Designing a minibinder against a DUF1330 domain-containing protein

This site on a DUF1330 domain-containing protein offers little hydrophobic surface to bury. Acidic side chains, arginines and small polar residues are spread across its strands, loops and helices, and a binder must compensate each group it covers for the water it displaces. The starting design is a three-helix minibinder of 94 residues. All structures and binding outcomes here are computed predictions, and none comes from an experiment.

Target sequence: MPKGYIIGHITVNDPEAYKEYIERDTPILLSHGARPIVRGGKAEVLEGETFERHVIFEFDSYEAALAAYNDPDYQEVAEIRRRTADSVILVVEGV

Starting binder sequence: SYRLAVNNFKRAAREAERLARNASSLEEIEKIYEKYADQLLHKYLGSIKRYKRIAEEGGEGAEEKLESLKEVIEERAILYEEFVKNMAEIYNNF

Folding the sequences together gives this model.
Amino acid sequence: MPKGYIIGHITVNDPEAYKEYIERDTPILLSHGARPIVRGGKAEVLEGETFERHVIFEFDSYEAALAAYNDPDYQEVAEIRRRTADSVILVVEGV
Amino acid sequence: SYRLAVNNFKRAAREAERLARNASSLEEIEKIYEKYADQLLHKYLGSIKRYKRIAEEGGEGAEEKLESLKEVIEERAILYEEFVKNMAEIYNNF
């Protein structure tokens, strides 16, 4: 079955407050089977506009990735990210 | 990057206004306002924090980033004021 991915593009405006989001989102994503592939690694924007920090979490399926994002516990924690950062978050199916 | 931040800010404000117009109670409008006002205010204040951090660090491209970020801060202030006015109007006309 094709894998599923949560992809995030994030500019952190308040790094100290953003730490709580990272600490709290990780166990929730892991409980859904998340495998971090990219987590804030070195990046260069070659064309177009995006944010500064990039994350990719791999899941066993598109539906598993969506379920992780829609988990009410995750959504509560995501409000910290929304307050402390600017972001684009998407779920995409792999090949 | 800075244009995307302004556009996403505006989209969040419009989403709140749309949700509030479709709300079935004043209490629902109040909850929508509290959530989005908190989010938008902190994004605005966060851009000011980021401006100060870049100004202190300096480095390659800092001047260009500061000019762009100043524009983002100014646009967010205008959008936030409009958002507050629009939400008050929706509440008062319920």

Each candidate makes one swap in the binder and is compared with the template, the best design up to that point.

S47A alters a helix 2 serine that only grazes target N13. The swap is predicted to be tolerated, without gain. Alanine has the same marginal contact, suggesting that the hydroxyl contributes little.

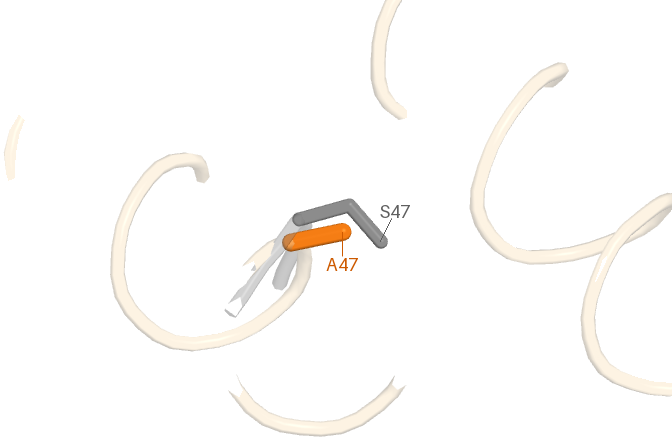
S47A, with no target residue near enough to draw; close-ups show the old side chain in gray, the new in orange and target residues in blue. Only one of the repeated predictions is pictured each time, with dashes for its possible hydrogen bonds; some don't hold up in repeat predictions, and the text doesn't count them.

A5L enlarges a helix 1 alanine in faint contact with target F51 and D86. The candidate ranks about the same. Leucine rests against target T11 and D86, polar partners that probably offer a hydrocarbon little reward.

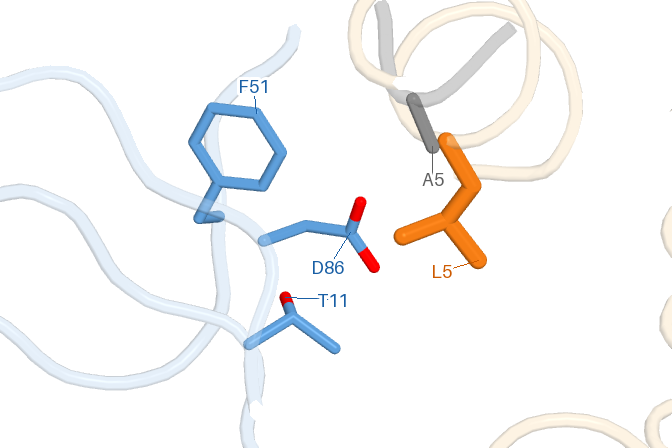
A5L with target T11, F51 and D86.

L4I reshapes a helix 1 leucine lying against target T50 and F51. Predicted binding is essentially unchanged. Isoleucine keeps only the F51 contact, so covering that ring may be sufficient.

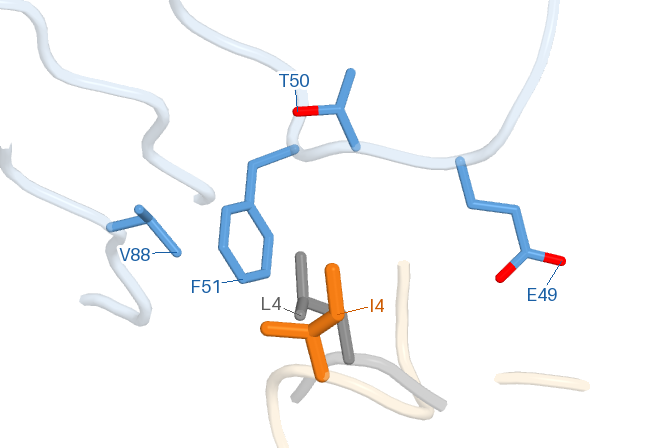
L4I with target E49, T50, F51 and V88.

S1M replaces the N-terminal serine, which skims target E49, T50 and F51. The modelled interaction holds steady. Methionine settles against target F51 and E52, though ordering a flexible terminus may cost what this gains.

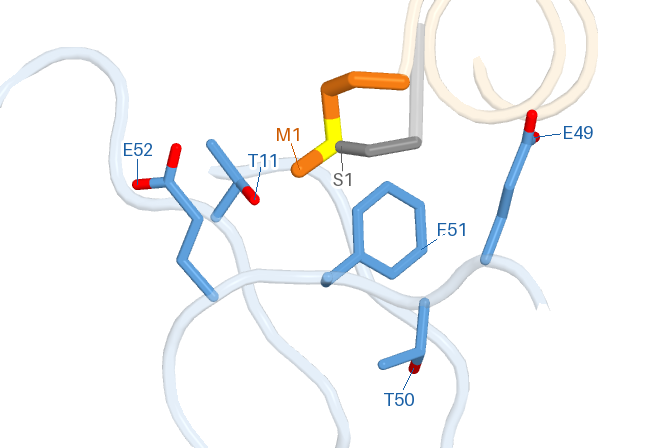
S1M with target T11, E49, T50, F51 and E52.

R53E reverses the charge of a helix 2 arginine that hydrogen bonds to the backbone of target N13 and leans on P15. It is predicted to impair binding. Glutamate loses the bond, scarcely reaches P15, and may be repelled by neighboring target D14.

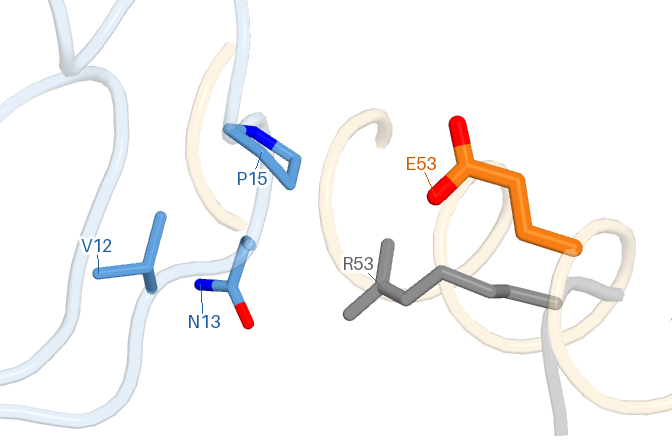
R53E with target V12, N13 and P15.

R53A shortens the same arginine, the partner of target N13 and P15. This swap is predicted to be tolerated, although alanine makes no lasting target contact. The glutamate penalty therefore seems to come from adding negative charge more than from losing the arginine.

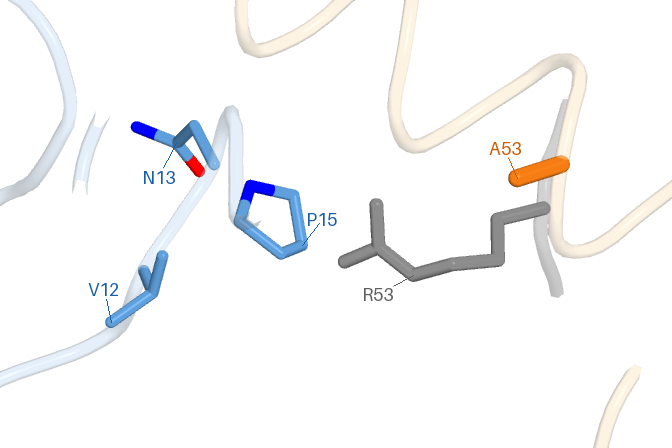
R53A with target V12, N13 and P15.

Q39E puts an acid in place of a helix 2 glutamine resting against target R82. The ranking hardly moves. Glutamate keeps that contact but lies near target E79, so attraction to the arginine and repulsion from the acid may cancel.

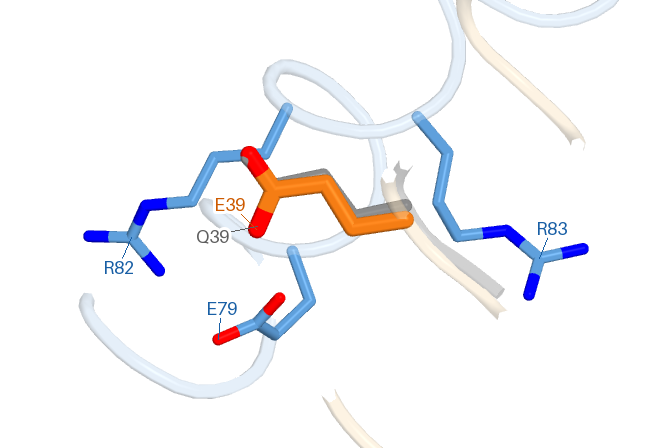
Q39E with target E79, R82 and R83.

K43A removes a helix 2 lysine that hydrogen bonds to the backbone of target R82 and A85 and forms a salt bridge with D86. The candidate is predicted to bind more weakly. Alanine merely brushes target N13 and R83, and the lost polar network is the likely cause.

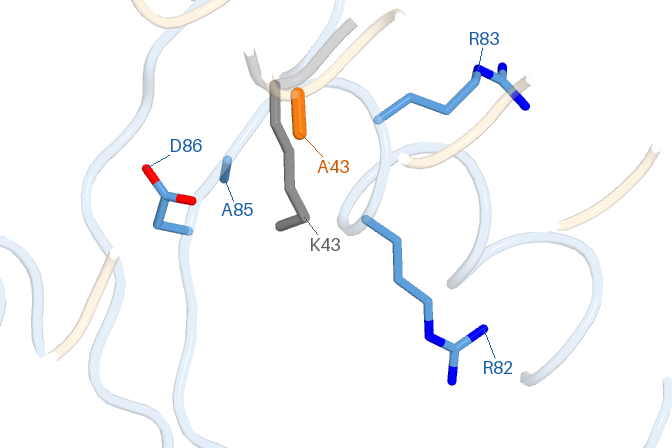
K43A with target R82, R83, A85 and D86.

Q39R puts a base in place of the glutamine beside target R82. The modelled interaction gets stronger, and this candidate replaces the starting design as the template. Arginine still lies against R82 and adds a salt bridge to target E79, which apparently outweighs the proximity of two positive charges.

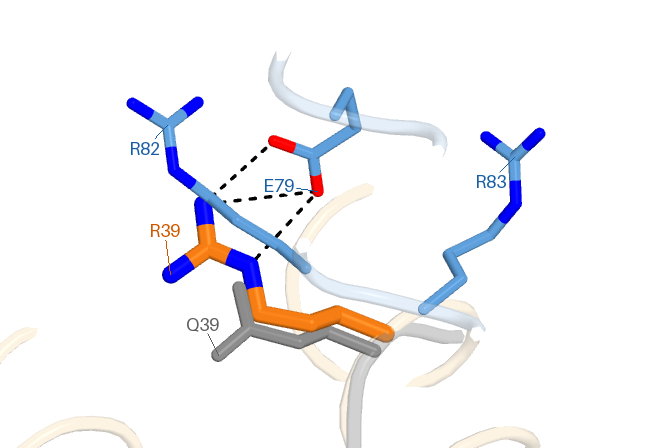
Q39R with target E79, R82 and R83.

K43I substitutes a branched hydrocarbon for the lysine engaging target R82, A85 and D86. It is predicted to be damaging. Isoleucine fits against target R83, but its side chain can neither donate hydrogen bonds nor pair with an acid. Together with K43A, this points to the ammonium group as the important feature.

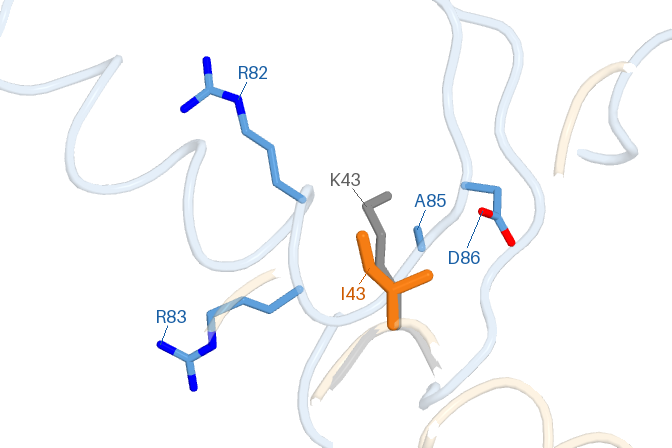
K43I with target R82, R83, A85 and D86.

R50K changes a helix 2 arginine that lies across target T11 and N13 and forms a salt bridge with E52. The candidate ranks level with the template. Lysine retains only the salt bridge, suggesting that charge matters more here than packing.

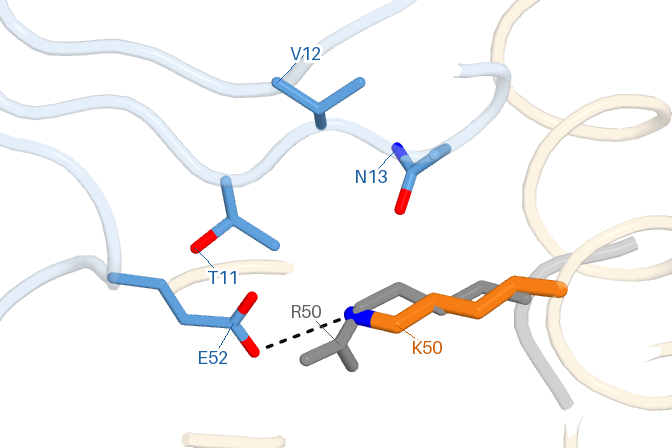
R50K with target T11, V12, N13 and E52.

H42G removes a helix 2 imidazole that sits against target R83. The swap is predicted to improve binding and joins Q39R in the template. Glycine hardly meets R83; elsewhere, binder L4 gains contact with target V88, and binder N8 loses its hydrogen bond to the backbone of target S87. Removing bulk may let the binder reseat itself, but the contacts do not clearly explain the gain.

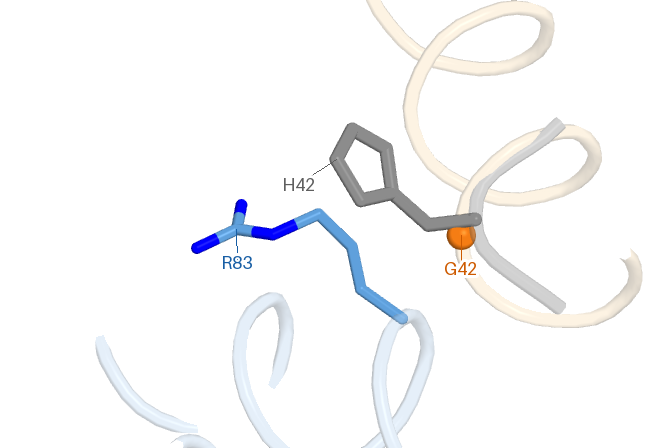
H42G with target R83.

R11G strips the side chain from a helix 1 arginine with no persistent target contact. Predicted binding stays much the same. Glycine is equally unengaged, while binder S1 gains a hydrogen bond to target E49 and binder L4 trades target V88 for E49 and T50. These arrangements appear roughly equivalent.

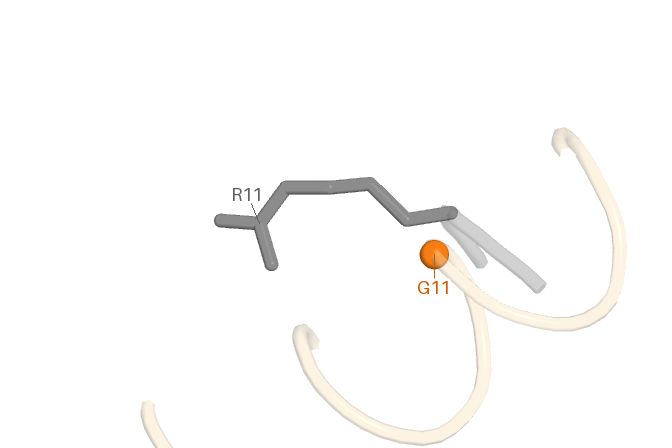
R11G, with no target residue near enough to draw.

K10L replaces the adjacent lysine, which also lacks a stable partner on the target. The candidate is predicted to bind more tightly and becomes the template. Leucine finds no steady partner either, but binder L4 moves from target V88 to E49 and T50, and binder N8 meets target D86. The effect is presumably indirect, perhaps through stabilization of helix 1; a similar L4 shift brings no gain in R11G.

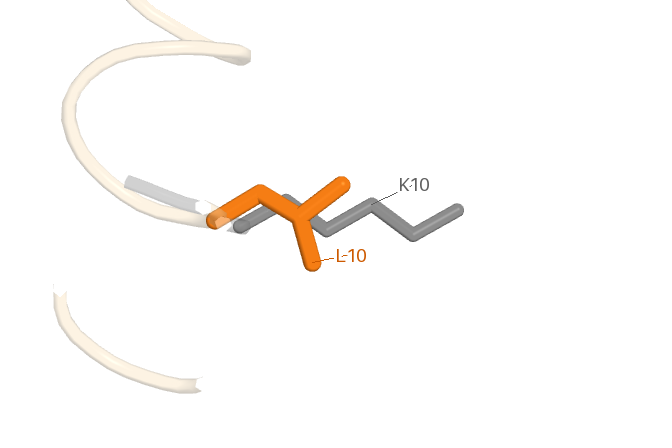
K10L, with no target residue near enough to draw.

R53E is now made in this template, where the arginine still bonds to the backbone of target N13 and contacts P15. The candidate ranks worse. Glutamate again only grazes P15, consistent with an acid being unwelcome near target D14 in either background.

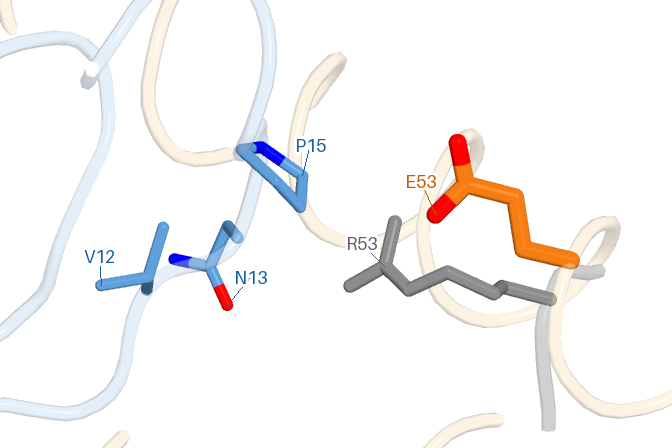
R53E in the updated template, with target V12, N13 and P15.

R50N places a short amide where arginine spans target T11 and N13 and pairs with E52. The modelled interaction gets weaker. Asparagine only skims target V12 and N13, and binder R53 loses its bond to the N13 backbone. Since lysine is tolerated here, the missing salt bridge is the likeliest cause.

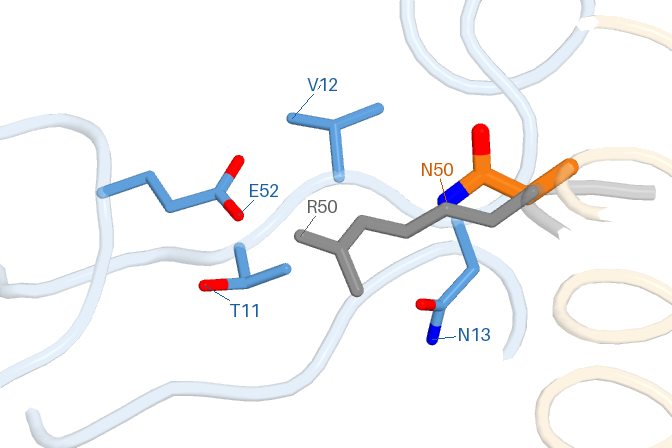
R50N with target T11, V12, N13 and E52.

K35Y changes a helix 2 lysine that rests against target E79, its salt bridge partner in the starting design. The swap is predicted to be severely damaging. Tyrosine keeps the contact and even hydrogen bonds to E79, while binder K43 loses its packing against target R82. These contacts do not explain so large a penalty, which may reflect the lost positive charge or the bulk of the ring.

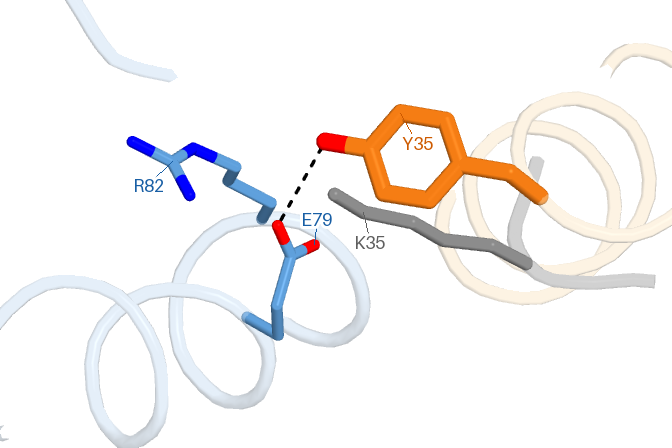
K35Y with target E79 and R82.

D38Q neutralizes a helix 2 aspartate that forms a salt bridge with target R83. It is predicted to be tolerated, and the template stands. Glutamine scarcely reaches R83, and binder K43 again loses its packing against target R82, so neither that packing nor this bridge seems essential.

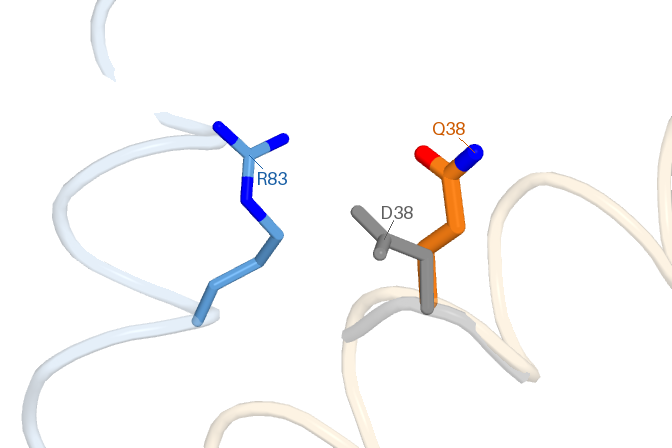
D38Q with target R83.

The best design overall is K10L/Q39R/H42G. It ranks far better than the starting design, and its interface is predicted with confidence.

Final binder sequence: SYRLAVNNFLRAAREAERLARNASSLEEIEKIYEKYADRLLGKYLGSIKRYKRIAEEGGEGAEEKLESLKEVIEERAILYEEFVKNMAEIYNNF

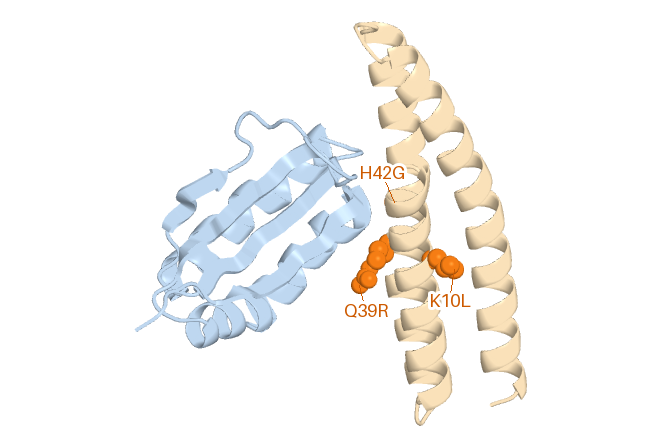
The final complex, with the target in pale blue, the binder in pale orange and the K10L/Q39R/H42G swaps marked by orange spheres.

The predictions favor a binder whose helix 2 presents long, positive side chains to the target's acids and backbone. They favor lysine at binder position 43 for target D86 and the backbone of R82 and A85, arginine at 39 and lysine at 35 beside target E79, and arginine or lysine at 50 for target E52. Binder K49 and R76 also form salt bridges, with target D14 and D86 respectively, though their importance is untested. On helix 1, leucine or isoleucine at position 4 serves to cover target F51. Glycine is preferred to histidine at binder position 42, and leucine to lysine at 10, probably for indirect reasons.

The swaps to avoid in the binder are glutamate at 53, alanine or isoleucine at 43, asparagine at 50 and, above all, tyrosine at 35. Extra hydrophobic contact at positions 1 and 5 brings no predicted benefit. Across this polar surface, the predictions appear to reward well-placed positive charge more than added contact.